Sequence edits in a minibinder against a Cellulomonas terrae kinase

The target was a kinase from Cellulomonas terrae.

Target sequence: MTVTRPTLFLTVGLPGTGKTTEARRIEVEEGALRLTKDEWVKALYGHANPPSATDVIEGRLIDIGLRALQLGVNVVIDFGLWSRDERSALRYAAGDLGAAVELRYLSLPPAEQRRRLDRRHAEEPHTTWRMSDAELAEWAAAISVPTPGELDGSEPVDGPPPGYATWDAWRAQRWPPSVG

Starting binder sequence: PENTLEYHAKMRDLLRRFIDGEISAAELEAGLAKFTRPEDLQYHSIARRLIEAKAAGDEAAIEELKLQLI

Modelled complex:
């Protein structure tokens, strides 16, 4: 029995859709290093989430994940990954290392998502905000939902967007290496 | 091209200027309107809560929200 190629798992979804629950399942069932950005932000900054530090933290976790893939370890990245460019950059980087990539898109009907978020807020009122219905709708409109071909891997990975010769260059601007 | 630190520094500056009274709520909203990336939504959420807290005179809420901008 051989494990000849590691897999990078990407959970994709809005808050309250079960994406971290899925990431924990993957961690156990696939023997994957789990990189849940929110845990790292909470550990480093408490419940404050400064936007620039968040981008740098994600980049540091991506580098850890890519190195783990090189060492033959499965990885799950659990950030949210709402944009297609973010997902394409990671699909490209993992593919360049010879790793497989699997996307796990998590979604729920809005009413169920609302119930889960309201329960979380009721349980932890000092550490969470109650999101308004308008804010939830705004988030739902902002996600670039993976196509069936993106999910099953049948679509080729996009080339980098205009202005970038490589995905590596695009990643460096999206996830800067340091805060300053 | 502009990296995300430089891009988001502009949004942080708008929020700071609103907190300091240099711009109005309407000016803050107008300045943030051009920032439409998914990762920008957290700044928009902070802005809405800052506007509400300032209108209510809720200084504790303002200080709590400022921690999100460190």
């Amino acid at each position: 029995m051989t494990v000849t190629r590691p897999t990078l798992f990407l959970t994709v979804g809005l808050p309250g859709t079960g994406k971290t629950t899925e990431a924990r399942r993957i961690e156990v069932e696939e023997g994957a290093l789990r990189l849940t950005k929110d845990e790292w932000v909470k550990a480093l900054y408490g419940h404050a989430n400064p936007p620039s530090a968040t981008d740098v933290i994600e980049g540091r976790l991506i580098d850890i994940g890519l190195r783990a893939l090189q060492l033959g370890v499965n990885v799950v990245i659990d950030f949210g990954l709402w944009s297609r460019d973010e997902r394409s950059a990671l699909r490209y980087a993992a593919g360049d290392l010879g790793a497989a990539v699997e996307l796990r898109y998590l979604s729920l009907p809005p009413a169920e998502q609302r119930r889960r978020l309201d329960r979380r807020h009721a349980e932890e009122p000092h550490t969470t905000w109650r999101m308004s219905d308008a804010e939830l709708a705004e988030w739902a409109a902002a996600i670039s939902v993976p196509t069936p071909g993106e999910l099953d891997g049948s679509e080729p990975v996009d080339g980098p967007p205009p202005g970038y010769a490589t995905w590596d260059a695009w990643r460096a601007q999206r996830w800067p290496p340091s805060v300053g | 091209p502009e990296n995300t630190l430089e891009y988001h520094a502009k949004m942080r500056d708008l929020l700071r200027r609103f907190i300091d009274g240099e711009i109005s709520a309407a000016e803050l909203e107008a300045g943030l309107a051009k920032f439409t990336r998914p990762e920008d939504l957290q700044y928009h959420s902070i802005a809405r809560r800052l506007i509400e807290a300032k209108a209510a005179g809720d200084e504790a809420a303002i200080e709590e929200l400022k921690l999100q901008l460190i």

All structures and binding outcomes described here were predicted by computation, and none was measured experimentally.

1. The first mutant changed binder proline 1 to methionine. The proline, at the N-terminus, had no stable contact with the target. The edit was predicted to strengthen binding, and this mutant became the current lead. Met1 grazed target Gly163 and Tyr164, while binder Arg12 and Ile70 gained contacts with target Ser52. The benefit may have come as much from these distant adjustments as from the methionine's reach.

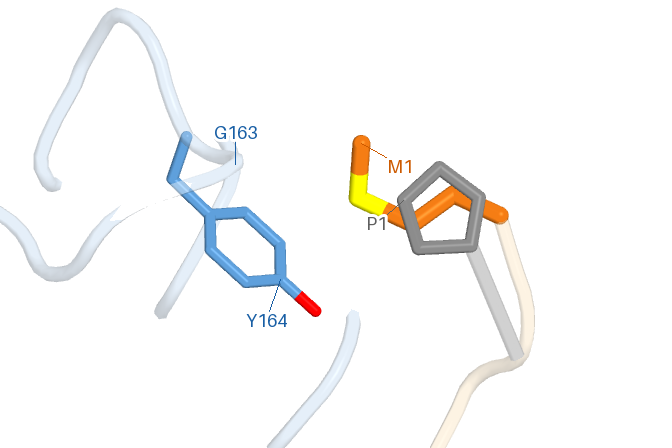
Binder proline 1 (gray) to methionine (orange), with target Gly163 and Tyr164 (blue). Only one of the repeated predictions is pictured each time, with dashes for its possible hydrogen bonds; the text counts only contacts that most of the models share.

2. Two edits were combined in binder helix 1: threonine 4 to aspartate and leucine 5 to phenylalanine. Thr4 had touched target Asp55 and Arg174 and hydrogen-bonded to the backbone of Gln173 and Arg174; Leu5 had rested against target Ser52, Pro176 and Val179. By the model, the mutant was far less likely to bind, and it was dropped. It could not be placed reliably on the target. Repulsion from target Asp55 or crowding by the ring could have been responsible.

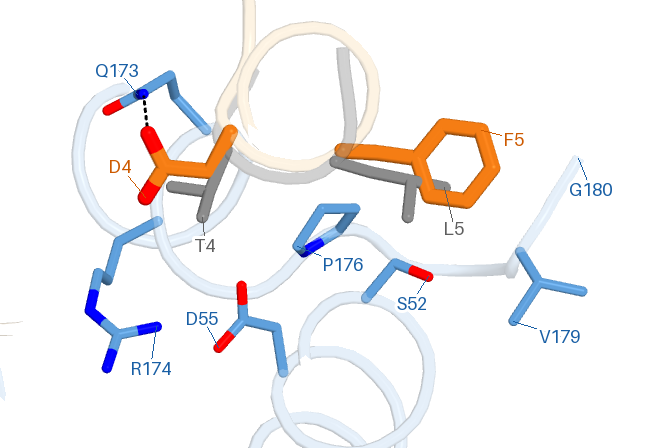
Binder threonine 4 to aspartate and leucine 5 to phenylalanine, with target Ser52, Asp55, Gln173, Arg174 and Pro176.

3. Binder threonine 4 to phenylalanine replaced the residue that hydrogen-bonded to the backbone of target Gln173 and Arg174. The modelled interface deteriorated, so the current lead stood. Phe4 lay against target Asp55, Gln173, Arg174 and Pro176 but made none of those bonds, and binder Ile70 lost its bond to target Ser52. The added packing apparently did not repay these losses.

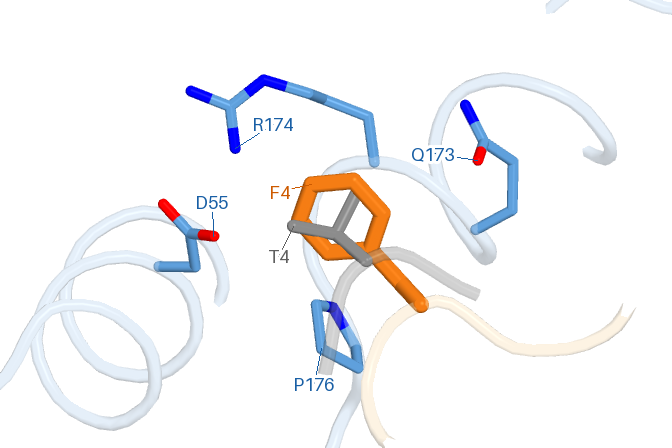
Binder threonine 4 to phenylalanine, with target Asp55, Gln173, Arg174 and Pro176.

4. In binder helix 3, the edit was arginine 48 to methionine. Arg48 had formed salt bridges with target Glu135 and Glu138. Predicted binding weakened sharply, and the arginine was retained. No dependable binding arrangement emerged, probably because a neutral side chain could not pair with the two carboxylates.

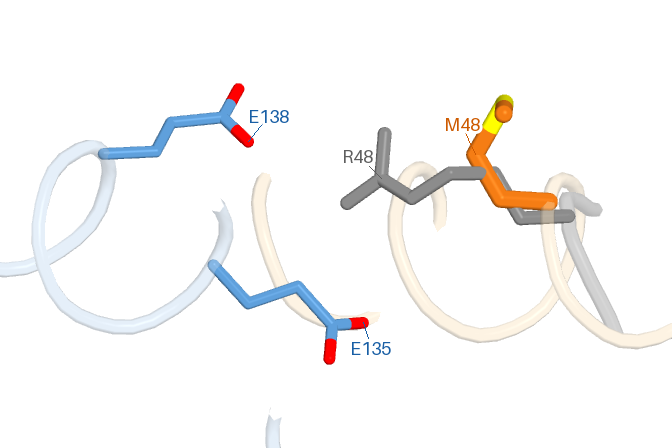
Binder arginine 48 to methionine, with target Glu135 and Glu138.

5. Binder leucine 5 to glutamate altered the side chain lying against target Ser52, Pro176 and Val179. This mutant was expected to be a much weaker binder and was set aside. Its position on the target was uncertain. A carboxylate is costly to strip of water, and this largely nonpolar patch probably offered it little compensation.

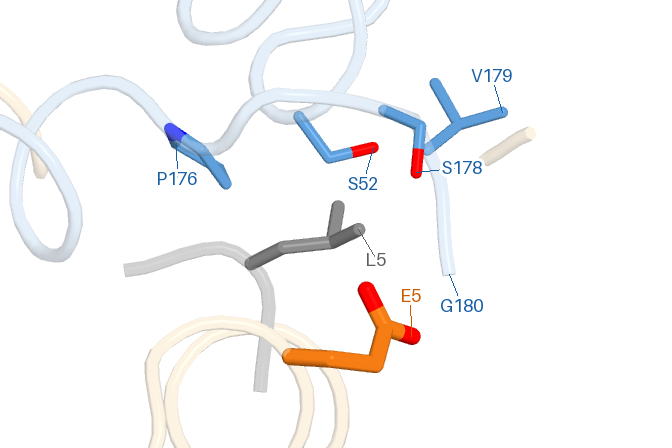
Binder leucine 5 to glutamate, with target Ser52, Pro176 and Val179.

6. The next mutant paired binder glutamate 39 to tyrosine with glutamine 68 to glutamate. Glu39, in helix 3, had formed a salt bridge with target Arg174 while lying near the like charge of target Glu86; Gln68, in helix 4, had touched target Trp129. The modelled interface improved, and both edits entered the current lead. Tyr39 hydrogen-bonded to target Asp55 and leaned on Arg174, while Glu68 met target Ala48 and Asn49, bonding to the latter's backbone. Binder Thr4 lost its backbone-to-backbone bond with target Gln173. Relief of charge repulsion was a plausible benefit, although neither edit was tested alone.

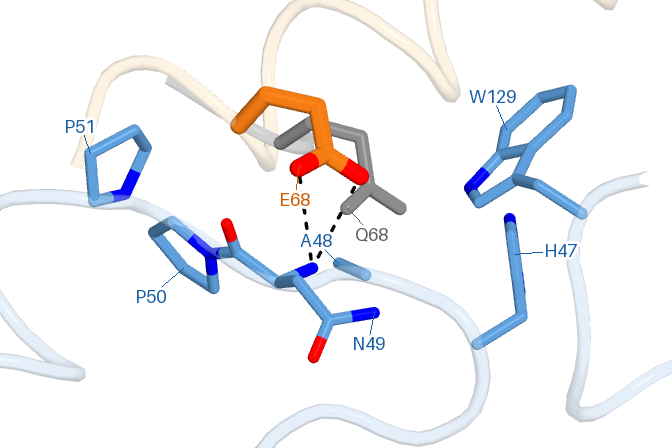
Binder glutamine 68 to glutamate, with target Ala48, Asn49 and Trp129.

7. Binder threonine 4 to phenylalanine was then applied to the updated lead. Here Thr4 had hydrogen-bonded to target Gln173 and touched Arg174 and Pro176. The edit was predicted to strengthen binding and was kept. Phe4 contacted all three residues and bonded to Gln173 through its own backbone. The contrast with mutant 3 suggested a dependence on context: the threonine had already lost some of its bonds to the target backbone, and the ring now fitted with a hydrogen bond in place.

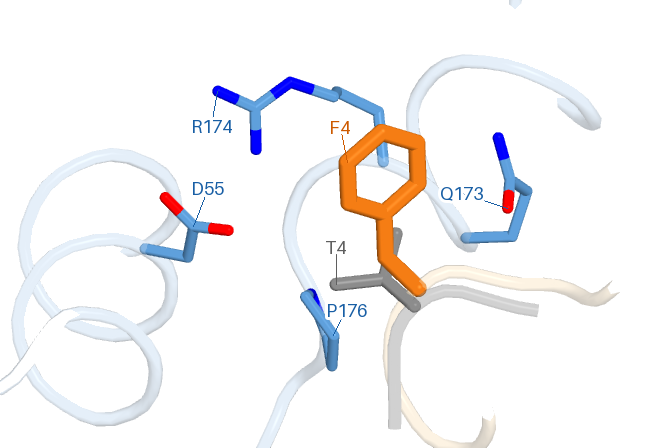
Binder threonine 4 to phenylalanine, with target Asp55, Gln173, Arg174 and Pro176.

8. Binder leucine 5 to phenylalanine was tested by itself. In the current lead, Leu5 rested on target Pro176. The model rated the mutant far less likely to bind, and the leucine stayed. No reliable complex was obtained, as with mutant 2, suggesting that a broad, rigid ring fitted poorly beside the target's C-terminal loop.

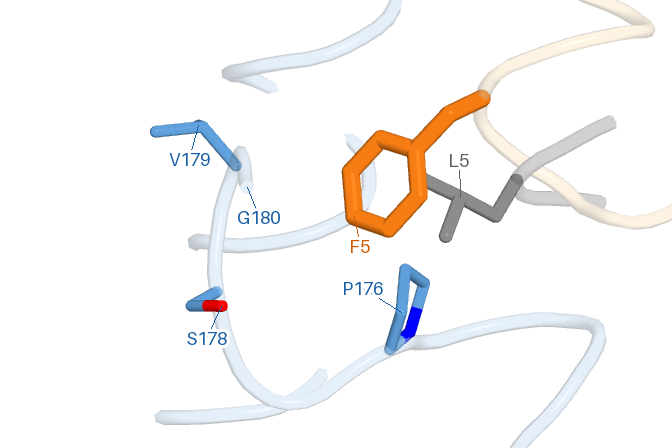
Binder leucine 5 to phenylalanine, with target Pro176, Ser178, Val179 and Gly180.

9. Binder serine 45 to valine, in helix 3, was combined with leucine 67 to tyrosine, in helix 4. Ser45 had only brushed target Glu135, and Leu67 had made glancing contact with target His47, Ala48 and Pro50. The modelled interface deteriorated markedly, and neither edit was kept. Val45 touched target Trp129 and Tyr67 touched target His47, but binder Phe4 lost its bond to target Gln173, and binder Pro38 and Arg48 lost packing. Valine lacks a hydroxyl and is not a strong helix former, but its effect could not be separated from the tyrosine's.

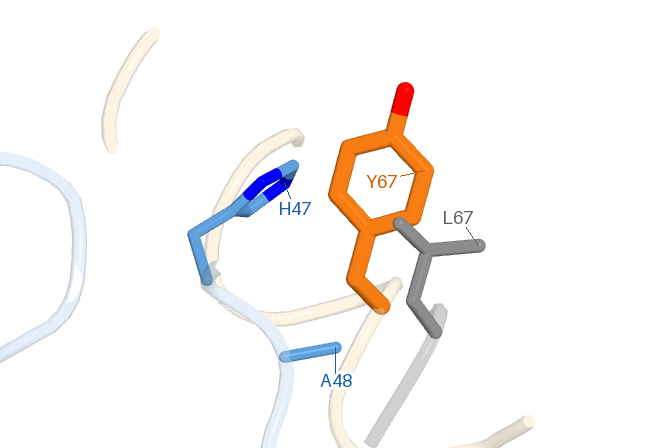
Binder leucine 67 to tyrosine, with target His47 and Ala48.

10. Binder asparagine 3 to leucine changed the loop residue just before helix 1, which had contacted target Gln173. A much weaker binder was expected, and the current lead was unchanged. The model found no convincing placement for the mutant. That single contact hardly explained so large an effect; asparagine often caps the start of a helix, a role leucine's side chain could not have filled.

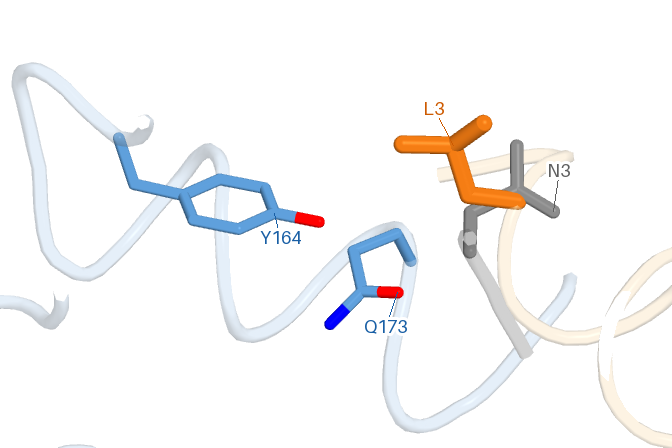
Binder asparagine 3 to leucine, with the mutant overlaid on the earlier design's pose beside target Tyr164 and Gln173.

11. Three binder edits came together: arginine 12 to histidine, glutamine 42 to tryptophan and glutamate 68 to phenylalanine. Arg12, in helix 1, had hydrogen-bonded to target Ser52 and the Val179 backbone. Gln42, in helix 3, had touched target Pro51, and Glu68 had engaged target Ala48 and Asn49. The combination was predicted to weaken binding greatly and was discarded. His12 merely touched target Ser52, Trp42 met target Pro50, Trp129 and Trp139, and Phe68 met target Asn49 and Thr127 through Trp129. Exchanging hydrogen bonds for aromatic bulk seemed unfavorable, though no single edit could be blamed.

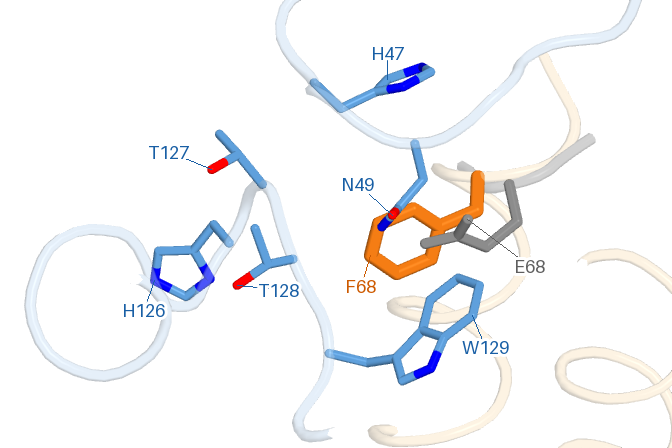
Binder glutamate 68 to phenylalanine, with the old binder overlaid on the new pose beside target Asn49, Thr127, Thr128 and Trp129.

12. Binder glutamate 64 to lysine reversed a charge in helix 4, where Glu64 had lightly touched target His47. By the model, the mutant was less likely to bind, and it was not adopted. Lys64 bonded to the backbone of target His126 and lay against Trp129, and further contacts appeared elsewhere. These gains did not explain the outcome.

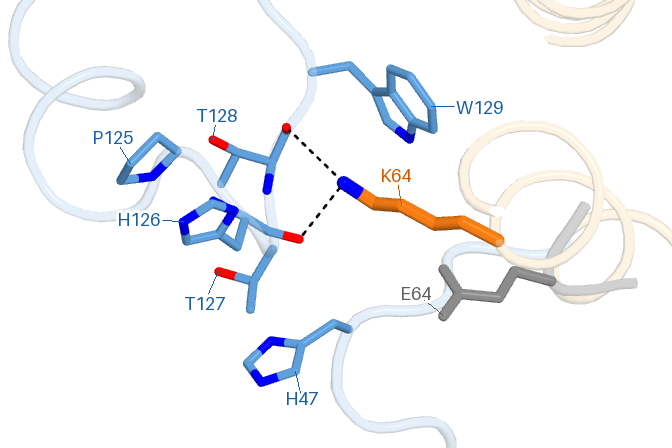
Binder glutamate 64 to lysine, with target His47, His126 and Trp129.

13. Early in binder helix 3, proline 38 to methionine replaced a residue that sat against target Ala142. The modelled interface deteriorated severely, so the proline remained. Met38 reached target Trp82 and Ser83 as well as Ala142, but the binder shifted. Its Tyr39 lost a hydrogen bond to target Ser83 and contact with Arg174, and its Phe4 lost the bond to target Gln173. The longer side chain probably pushed the binder out of position.

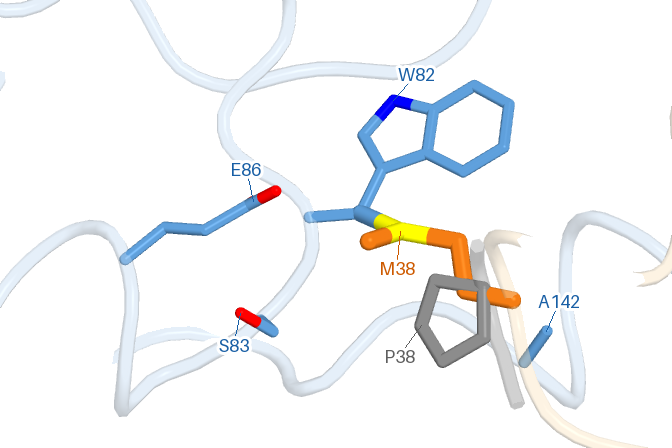
Binder proline 38 to methionine, with target Trp82, Ser83 and Ala142.

14. Binder aspartate 20 to alanine changed a helix 1 residue with no persistent target contact. The mutant was expected to be a stronger binder and became the current lead. Ala20 made no persistent contact either, so the interface offered no explanation. Alanine's greater preference for helices may have steadied the fold.

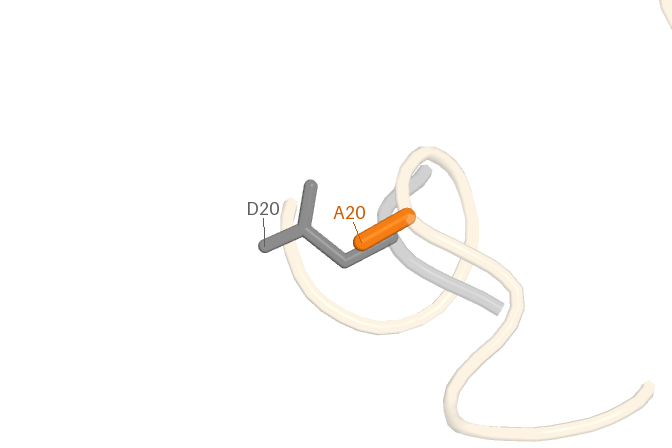
Binder aspartate 20 to alanine, with no target residue near enough to be drawn.

15. At the binder's C-terminus, the edit was isoleucine 70 to phenylalanine. Ile70 had rested against target Tyr45. Predicted binding fell steeply, and the edit was dropped. The mutant had no well-defined position on the target, perhaps because the site could not accommodate a rigid ring in place of an aliphatic chain.

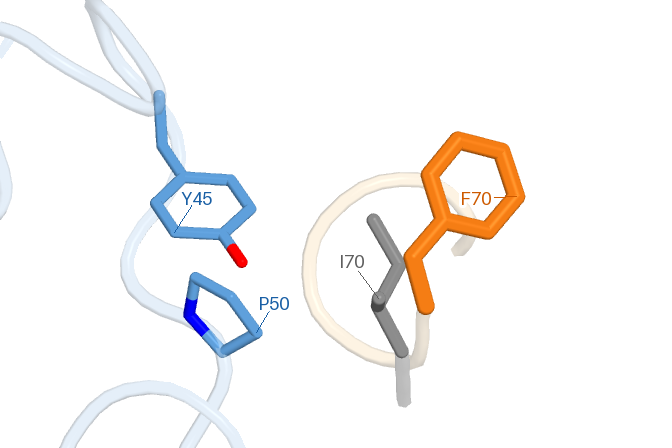
Binder isoleucine 70 to phenylalanine, with target Tyr45 and Pro50.

16. Binder leucine 41 to glutamate altered a helix 3 residue seated against target Glu138 and Trp139. The model judged binding far less likely, leaving the current lead in place. No trustworthy complex resulted. The edit probably removed nonpolar packing against the tryptophan while setting one negative charge beside another.

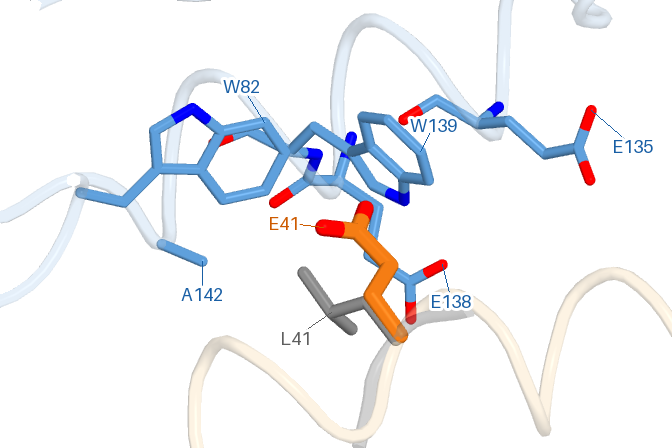
Binder leucine 41 to glutamate, with the mutant overlaid on the earlier design's pose beside target Glu135, Glu138 and Trp139.

17. This mutant combined binder leucine 5 to arginine, serine 24 to aspartate and isoleucine 70 to leucine. Leu5 had touched target Pro176, Ile70 had touched target Tyr45, and Ser24 lay in a loop without stable target contact. Together the edits were predicted to strengthen binding, and all were kept. Arg5 retained the Pro176 contact, reached target Gly180 and hydrogen-bonded to the Ser178 backbone. Leu70 touched target Tyr45 and Pro50, Asp24 formed no lasting contact, and binder Gln42 gained a bond to the target Asn49 backbone. Arginine's flexible stem and hydrogen-bond donors may have suited this site where phenylalanine and glutamate had not, but no edit was isolated.

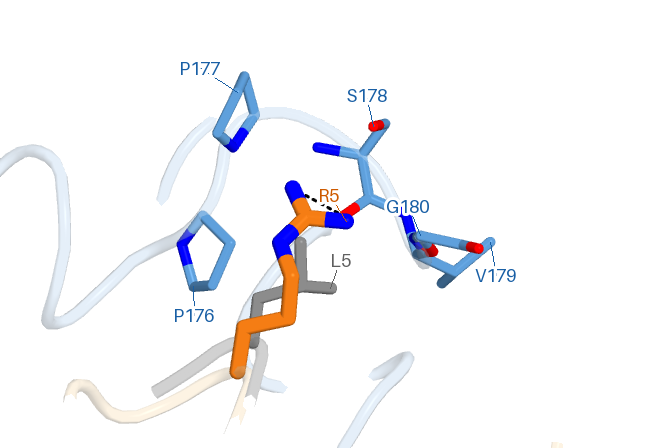
Binder leucine 5 to arginine, with target Pro176, Ser178 and Gly180.

Mutant 17 was the best design overall. It had a confidently modelled interface and was predicted to be far more likely to bind than the starting design, from which it differed by Met1, Phe4, Arg5, Ala20, Asp24, Tyr39, Glu68 and Leu70.

Final binder sequence: MENFREYHAKMRDLLRRFIAGEIDAAELEAGLAKFTRPYDLQYHSIARRLIEAKAAGDEAAIEELKLELL

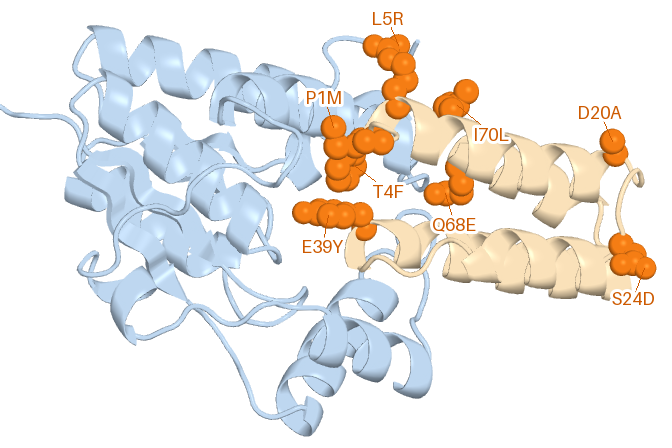
The final complex, with the target in pale blue, the binder in pale orange and side chains that differ from the start as orange spheres.

In binder helix 3, the predictions favored positive charge facing target Glu135 and Glu138, supplied by Arg48 alongside the untested Arg49, and nonpolar Leu41 against target Trp139. They also favored compact Pro38 and, as part of a paired edit, neutral Tyr39 near target Glu86. Along the target's Gln173 to Gly180 stretch, the preferred binder residues were Asn3, aromatic Phe4 (once Tyr39 and Glu68 were present), and leucine or arginine at position 5, with Met1 reaching target Tyr164. Facing target Tyr45 to Pro50, the favored binder carried acidic Glu64 and Glu68 and an aliphatic residue at position 70.

The predictions disfavored acidic side chains at binder positions 5 and 41, phenylalanine at 5 and 70, methionine at 38 and 48, leucine at 3 and lysine at 64. Extra contacts were no guarantee of better predicted binding, particularly when they came at the expense of existing hydrogen bonds.